Substitutions in a nanobody designed against a Mucorales REX1-B-domain protein

The target is a DNA repair REX1-B-domain-containing protein from Mucorales, possibly a single domain of it: MSNPVLKKLQQLQRAQETRIALYQEFEEAYQDYLKEKCPEEQYSSICKIVTEGFQEVSWEIQAIESDFRDTDRADLAQLVRRLQLAEKEKLNDASTVRIQIYTIESKKGDMDYDATVEEAKQKLQHTMAEIQEAWDDIRQEMAEQAYEE

The starting binder is a 126-residue nanobody: QVQLVESGGGLVQAGGSLRLSCAASGRTVSLPSVGWFRQAPGKEREIVGAITLPKDSTYYADSVRGRVTISRDYAQNTVYLQMNSLKPEDTAVYYCAADRFGLQPFSTDPEDYDYWGQGTQVTVSS

In silico complex, binder last:
Amino acid sequence: MSNPVLKKLQQLQRAQETRIALYQEFEEAYQDYLKEKCPEEQYSSICKIVTEGFQEVSWEIQAIESDFRDTDRADLAQLVRRLQLAEKEKLNDASTVRIQIYTIESKKGDMDYDATVEEAKQKLQHTMAEIQEAWDDIRQEMAEQAYEE
Amino acid sequence: QVQLVESGGGLVQAGGSLRLSCAASGRTVSLPSVGWFRQAPGKEREIVGAITLPKDSTYYADSVRGRVTISRDYAQNTVYLQMNSLKPEDTAVYYCAADRFGLQPFSTDPEDYDYWGQGTQVTVSS
Repeated sequence: MSNPVLKKLQQLQRAQETRIALYQEFEEAYQDYLKEKCPEEQYSSICKIVTEGFQEVSWEIQAIESDFRDTDRADLAQLVRRLQLAEKEKLNDASTVRIQIYTIESKKGDMDYDATVEEAKQKLQHTMAEIQEAWDDIRQEMAEQAYEE
Repeated sequence: QVQLVESGGGLVQAGGSLRLSCAASGRTVSLPSVGWFRQAPGKEREIVGAITLPKDSTYYADSVRGRVTISRDYAQNTVYLQMNSLKPEDTAVYYCAADRFGLQPFSTDPEDYDYWGQGTQVTVSS
């Protein structure tokens, strides 16, 4: 006896956990490479693995979205779409923060460090709040599905 | 929205030099990875070289190694391709491309780049 909607939402949660772990692996590799704690070949290899992982997670989540749309749960499909758009924006916002910090600390830019980096961090925080809101809605649905047996 | 615009192409005599520019508008910071590609008539698009953050590490294809230099101007948000000792076989449309997230440093695969310029023609006459 299974609840297929709940199982799909649990699958989505596991996919998200994988995505979070991939972000952490990349960030660690970036910092190690920046600080000369790993060689370029190792950094490039880790980046390739992380990128392939992001692609696999994105395909899996896209399949979940399509299944919800095909089984008359367009509301859940839209929620998954909101999550995916915000996660793509997070990649952009996080990259912007890393680049601004690097540029300022290596003295290659003309920008005011505090104002520029703070603006980028605020954008990232806003995007992370949007992701949190989407996950709050997903968790609410998971709780409702579990409560209904 | 990032838009990439190449400039600096034209007609040049064999043995000459040319500097191409790739300007990124719509963004106040440098892109983490920028590649230069070229496509000669009847051939596939191929990498010329790339520059990536951190450290502005560079890669150059064997066919151009020793003759080209890629550099970055952070204040102008521009990447340059300096080409020297040009040969007629360097005739192609040159494109700049960017990996917006910096997850694919030194990739030679065009599909790993998110944004592309319109291209600039370089013609090397003998």

The site is largely helical, with one side formed by target residues between F26 and F54 and the other by those between L91 and K108. All three of the binder's CDR loops reach it. Numbering runs sequentially along each chain and follows no antibody scheme. All structures and binding effects described here are computed, and none is measured. Substitutions are always in the binder, and each variant is compared with the current lead, initially the starting design.

When R100Y and G102V are introduced into CDR3, predicted binding declines sharply. R100 hydrogen-bonds to target N92 and, through its backbone, to S95, while G102 only grazes target F26 and Y43. The variant has no reliable pose. A rigid ring may suit this polar patch poorly, or valine may crowd the loop.

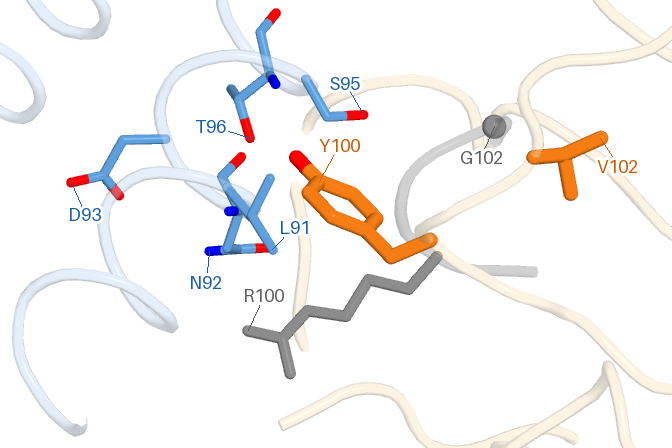
R100Y and G102V laid onto the earlier pose near target N92, S95 and T96, with old side chains gray, new ones orange and target residues blue. Throughout, dashed lines are the polar contacts of just the one model drawn; the text follows the consensus of the predictions, so the two can differ.

Following P32Y and L53S, the complex shows greatly impaired predicted binding. P32 in CDR1 and L53 in CDR2 both rest against target I99, and L53 also meets target Y102. No dependable pose emerges, perhaps because tyrosine adds bulk while serine removes nonpolar surface.

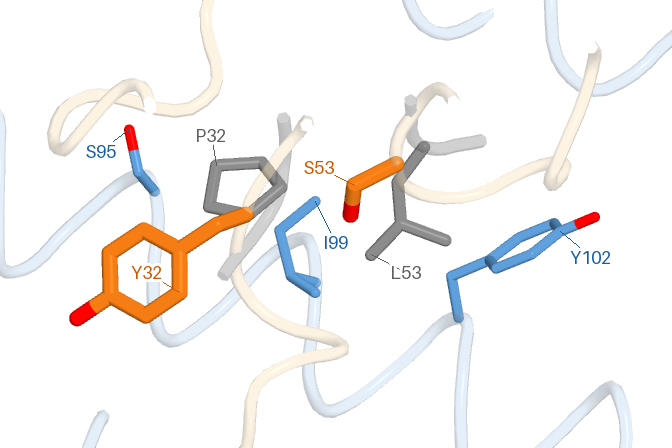
P32Y and L53S beside target S95, I99 and Y102.

If V29T and K55V are applied, binding is expected to fall steeply. V29 in CDR1 lies against target I99 and Q100. K55 in CDR2 rests along target Y33 and L34, hydrogen-bonding to the Y33 backbone and, through its own backbone, to target Y102. Threonine adds polarity and valine lacks lysine's reach and amine, either of which could explain why the placement becomes uncertain.

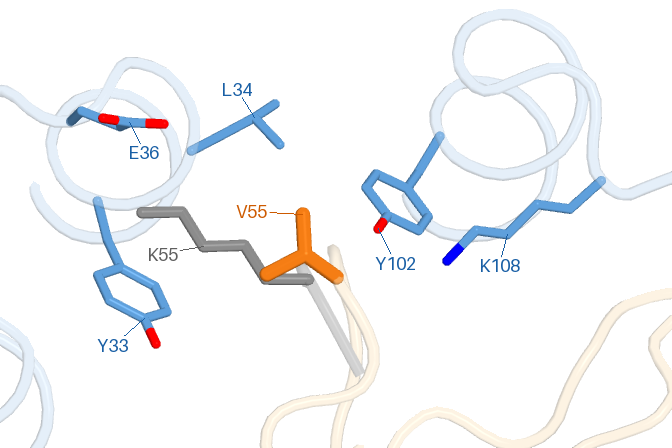
K55V laid onto the earlier pose near target Y33, L34 and Y102.

For the R27I, L31V variant, predicted binding improves greatly. R27 gives up its hydrogen bond to target N92, and neither new CDR1 residue contacts the target steadily, nor did L31. Binder R100 gains a hydrogen bond to target T96. The benefit may be indirect, through the shape of CDR1, and cannot be assigned to either substitution. This variant becomes the current lead.

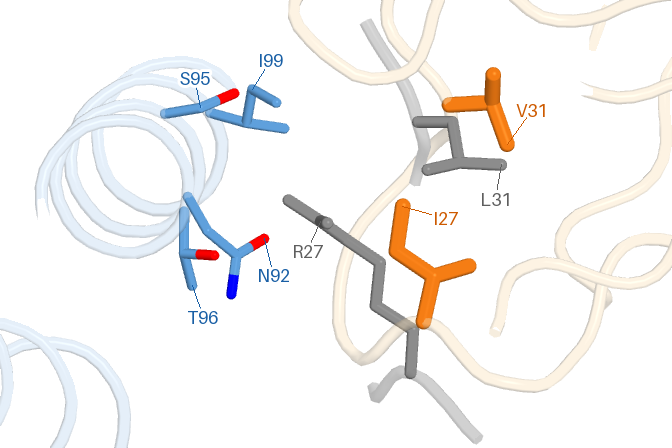
R27I and L31V with target N92, S95, T96 and I99.

The V29I, R100Y variant is predicted to lose much of the lead's affinity. In the lead, V29 touches target T96, I99 and Q100, and R100 hydrogen-bonds to target N92 and T96. The variant cannot be placed reliably. A second such result with R100Y casts suspicion on the tyrosine, although it is never tested alone.

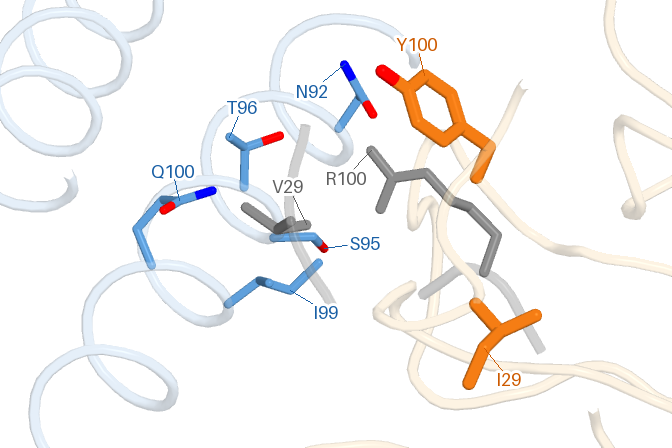
V29I and R100Y near target N92, T96, I99 and Q100.

When T28R and V29A enter CDR1, modelled binding drops markedly. T28 only brushes target T96 and Q100, whereas R28 forms a salt bridge with target E119. A29 keeps just I99 of valine's target partners. The pose shifts, adding bonds from binder K55 to target E36 and from the F101 backbone to target S95, but CDR3 loses its links to target T96, T51 and E40. The new charge pairs apparently cannot repay those losses.

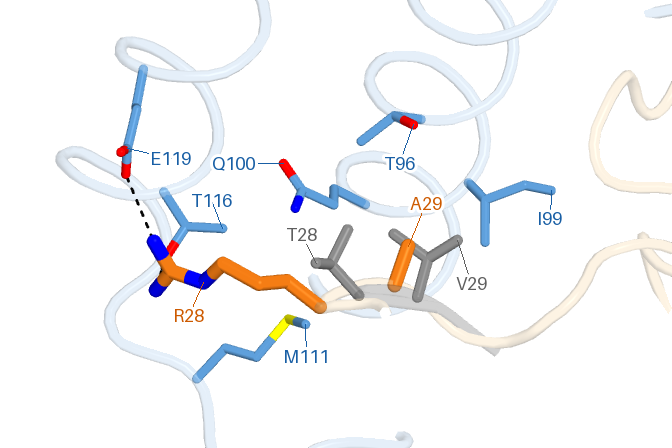
T28R and V29A with target T96, I99, Q100 and E119.

Following D56L and L103D, predicted binding is severely impaired. D56 in CDR2 has little contact with target Y102 and K108 in the lead. L103 in CDR3 nestles against target F26 and F54, and its backbone bonds to target T51. No trustworthy pose remains. Burying a charge beside aromatic rings is costly, making L103D the likelier cause.

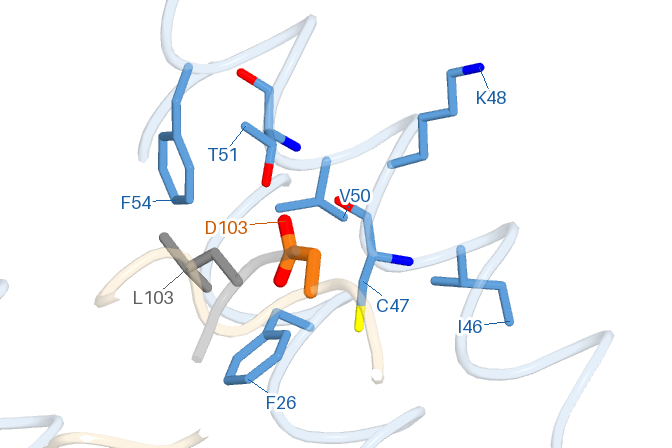
L103D laid onto the earlier pose near target F26, T51 and F54.

If S30D and S57N are applied, predicted binding goes down substantially. S30 in CDR1 skims target I99, and S57 in CDR2 hydrogen-bonds to target Y33. The variant's placement is unresolved. Aspartate may be unwelcome beside isoleucine, or asparagine too large for serine's space.

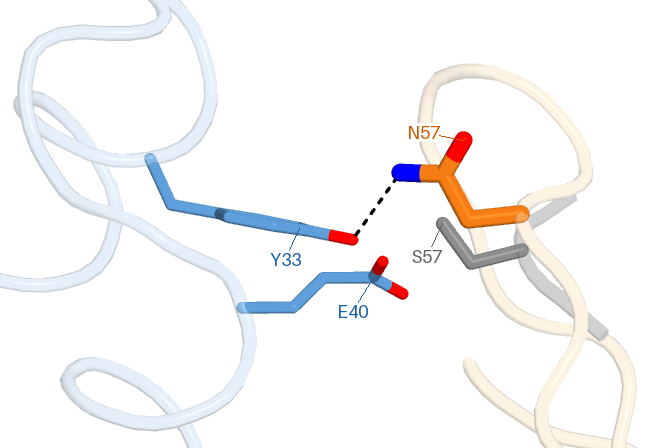
S57N beside target Y33 and E40.

For the R100K, Q104G variant, modelled binding deteriorates sharply. K100 makes a backbone hydrogen bond to target S95 but lacks arginine's bonds to N92 and T96. Q104 in CDR3 lies against target T51, while G104 merely grazes target C47. Binder K55 pairs with target E36 but leaves L34, V29 leaves target T96, and L103 loses its bond to target T51. Positive charge alone seems insufficient at position 100, though a more flexible loop could also be responsible.

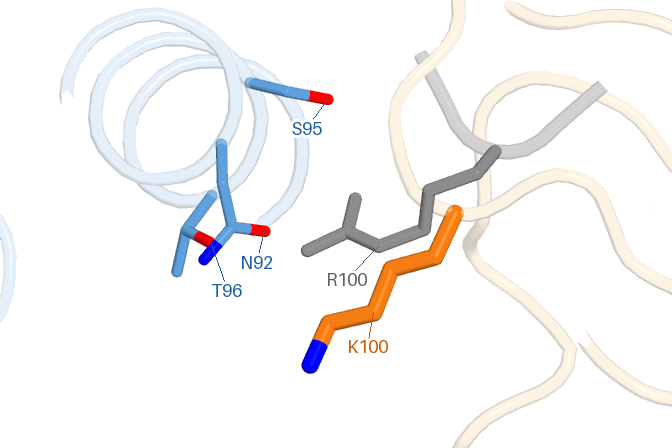
R100K beside target N92, S95 and T96.

The S30K, L53T variant is expected to lose considerable affinity. K30 sits more fully against target I99 than serine does, and T53 retains leucine's contact with target Y102. However, binder V29 loses target T96, I99 and Q100, suggesting that the local gain comes at its neighbour's expense.

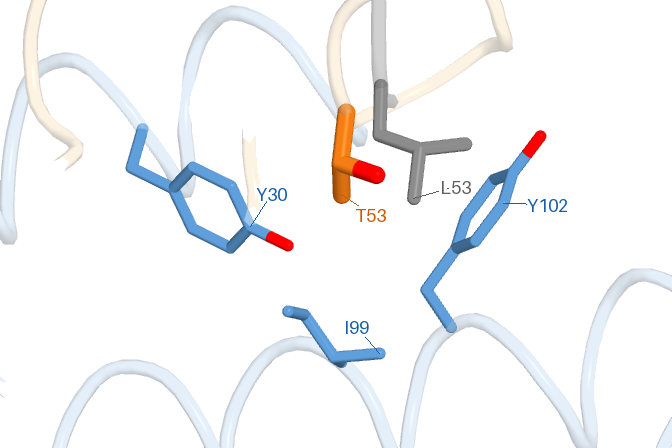
L53T beside target Y30, I99 and Y102.

When V29T and K55L are introduced, predicted binding declines steeply, and no pose is well supported. Leucine could in principle cover target Y33 and L34, but it has no side-chain donor for the Y33 backbone. Because V29T again places a hydroxyl near target I99, the two effects remain entangled.

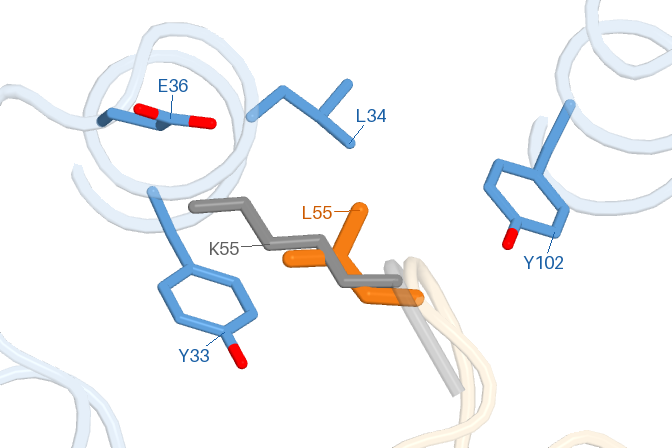
K55L beside target Y33, L34 and Y102.

Following P54I and K55R in CDR2, the complex shows much weaker computed binding. P54 fits among target Y30, Y33, L34 and Y102, next to the hydrogen bonds of K55. The variant has no settled pose. Losing proline's compact, rigid ring may reshape the loop, and arginine, though still positive, is bulkier than lysine.

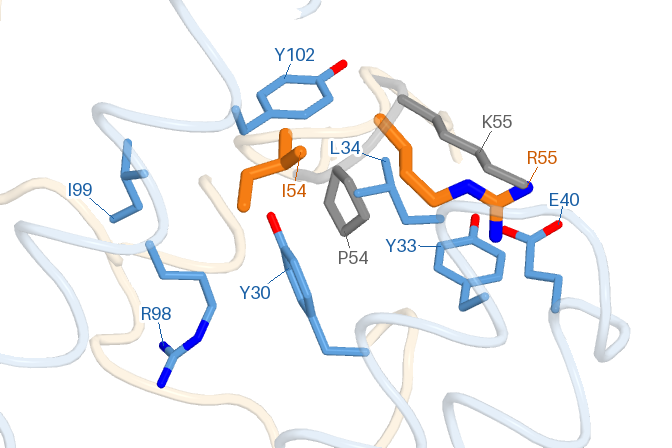
P54I and K55R laid onto the earlier pose near target Y30, Y33, L34 and Y102.

If L53F and L103Y are applied, binding is predicted to fall heavily. The leucines meet aromatic target residues, L53 at Y102 and L103 at F26 and F54. With rings in their place, the binder cannot be positioned with confidence, which suggests that at least one site lacks room.

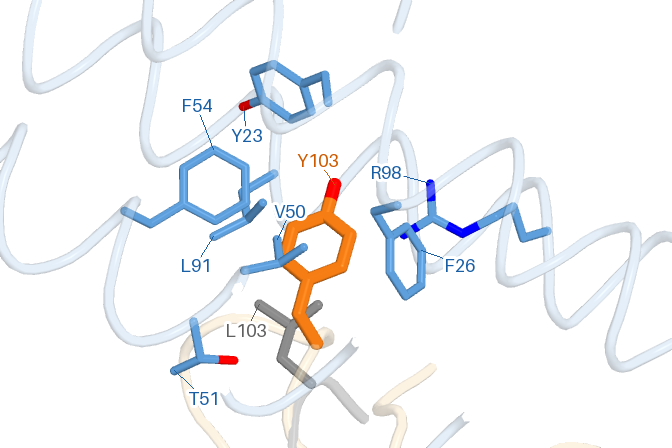
L103Y among target F26, T51, F54 and L91.

For the V29I, S33N variant, predicted binding worsens greatly, leaving no credible pose. Isoleucine enlarges the side chain facing target T96, I99 and Q100. S33 in CDR1 has no steady target contact, so any harm from asparagine may act through the binder's own structure.

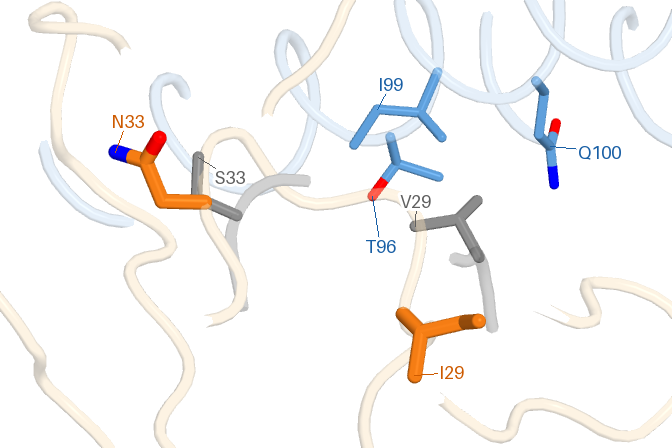
V29I and S33N laid onto the earlier pose near target T96, I99 and Q100.

The V29I, S30P variant is predicted to keep roughly the lead's affinity. I29 preserves valine's contacts with target T96, I99 and Q100, P30 sits closer against I99 than serine does, and binder K55 gains a salt bridge with target E36. Isoleucine is thus tolerated, at least beside proline, pointing toward R100Y and S33N in the earlier V29I losses. The lead is unchanged.

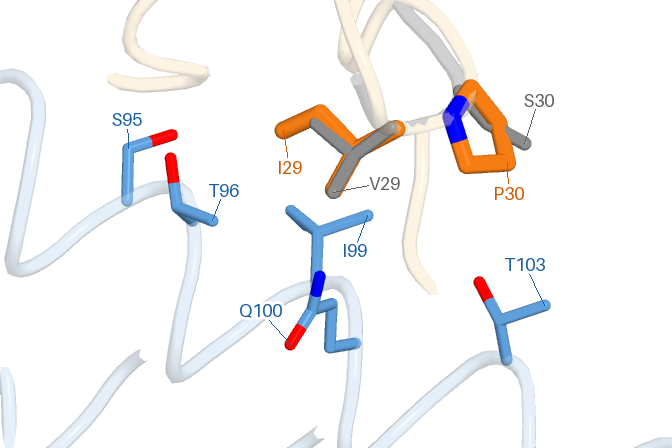
V29I and S30P beside target T96, I99 and Q100.

When S57A and F101L are introduced, predicted binding improves. A57 forfeits serine's hydrogen bond to target Y33 and only brushes Y33 and E40. L101 in CDR3 keeps phenylalanine's contacts with target L91 and N92. Leucine may fit more comfortably, but the contacts do not explain the gain. Both substitutions pass into the current lead.

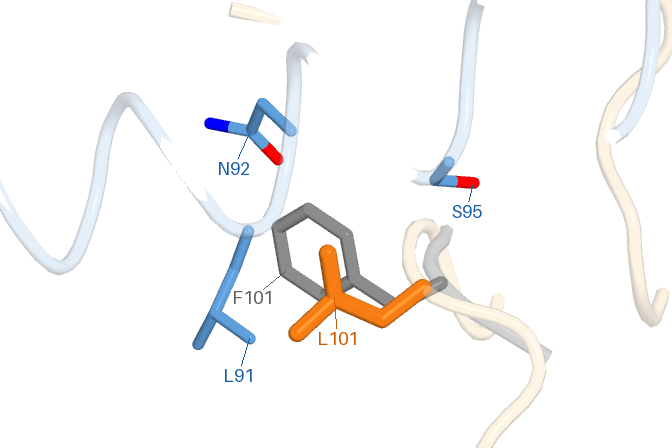
F101L beside target L91, N92 and S95.

Following K55M and Q104L, modelled binding is strongly impaired, and the pose is again uncertain. Methionine approaches lysine's length but lacks the amine to bond with the target Y33 backbone. Leucine removes the polar amide of Q104, which lies against target T51. Either change could be at fault.

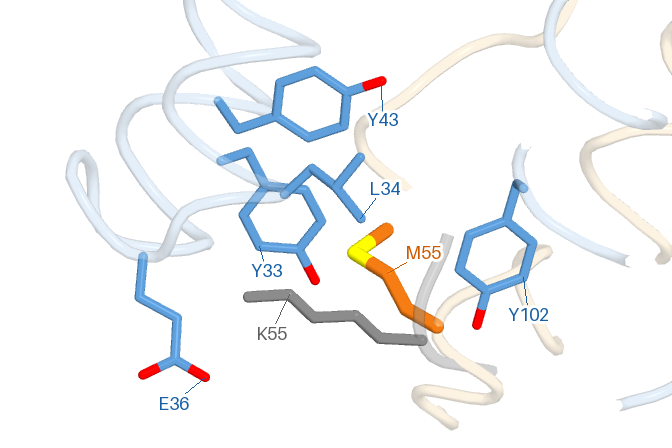
K55M laid onto the earlier pose near target Y33, L34 and Y102.

The best design overall carries R27I, L31V, S57A and F101L. It has a confidently modelled interface and is predicted to bind far better than the starting design.

Its sequence is: QVQLVESGGGLVQAGGSLRLSCAASGITVSVPSVGWFRQAPGKEREIVGAITLPKDATYYADSVRGRVTISRDYAQNTVYLQMNSLKPEDTAVYYCAADRLGLQPFSTDPEDYDYWGQGTQVTVSS

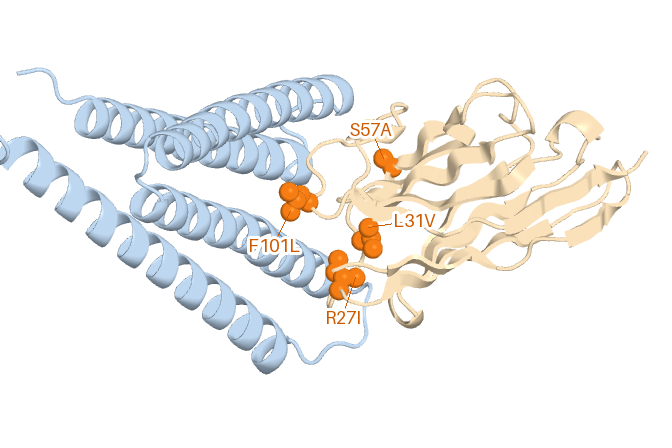
The final complex, with the target pale blue, the binder pale orange and side chains that differ from the start as orange spheres.

Because substitutions come in pairs, preferences at single positions are inferences. In CDR3, the predictions favor arginine at 100 for target N92, S95 and T96, leucine at 101 against target L91, and leucine at 103 against target F26 and F54. Binder Q104, P105 and F106 continue across target T51, C47, Y43 and E40. In CDR2 they favor L53, P54 and K55 against the target surface formed by Y30, Y33, L34 and Y102. In CDR1 they favor a branched nonpolar residue at 29 and proline at 32 around target I99, while framework Y74 meets target T103 and K108. Small or aliphatic residues suit binder positions 27, 31 and 57, where side-chain hydrogen bonds to the target appear unnecessary.

The predictions disfavor replacing binder K55 or R100, even with like charge, putting a charge or ring at 103, shrinking or enlarging L53, and adding peripheral contacts at the cost of those made by V29 and CDR3.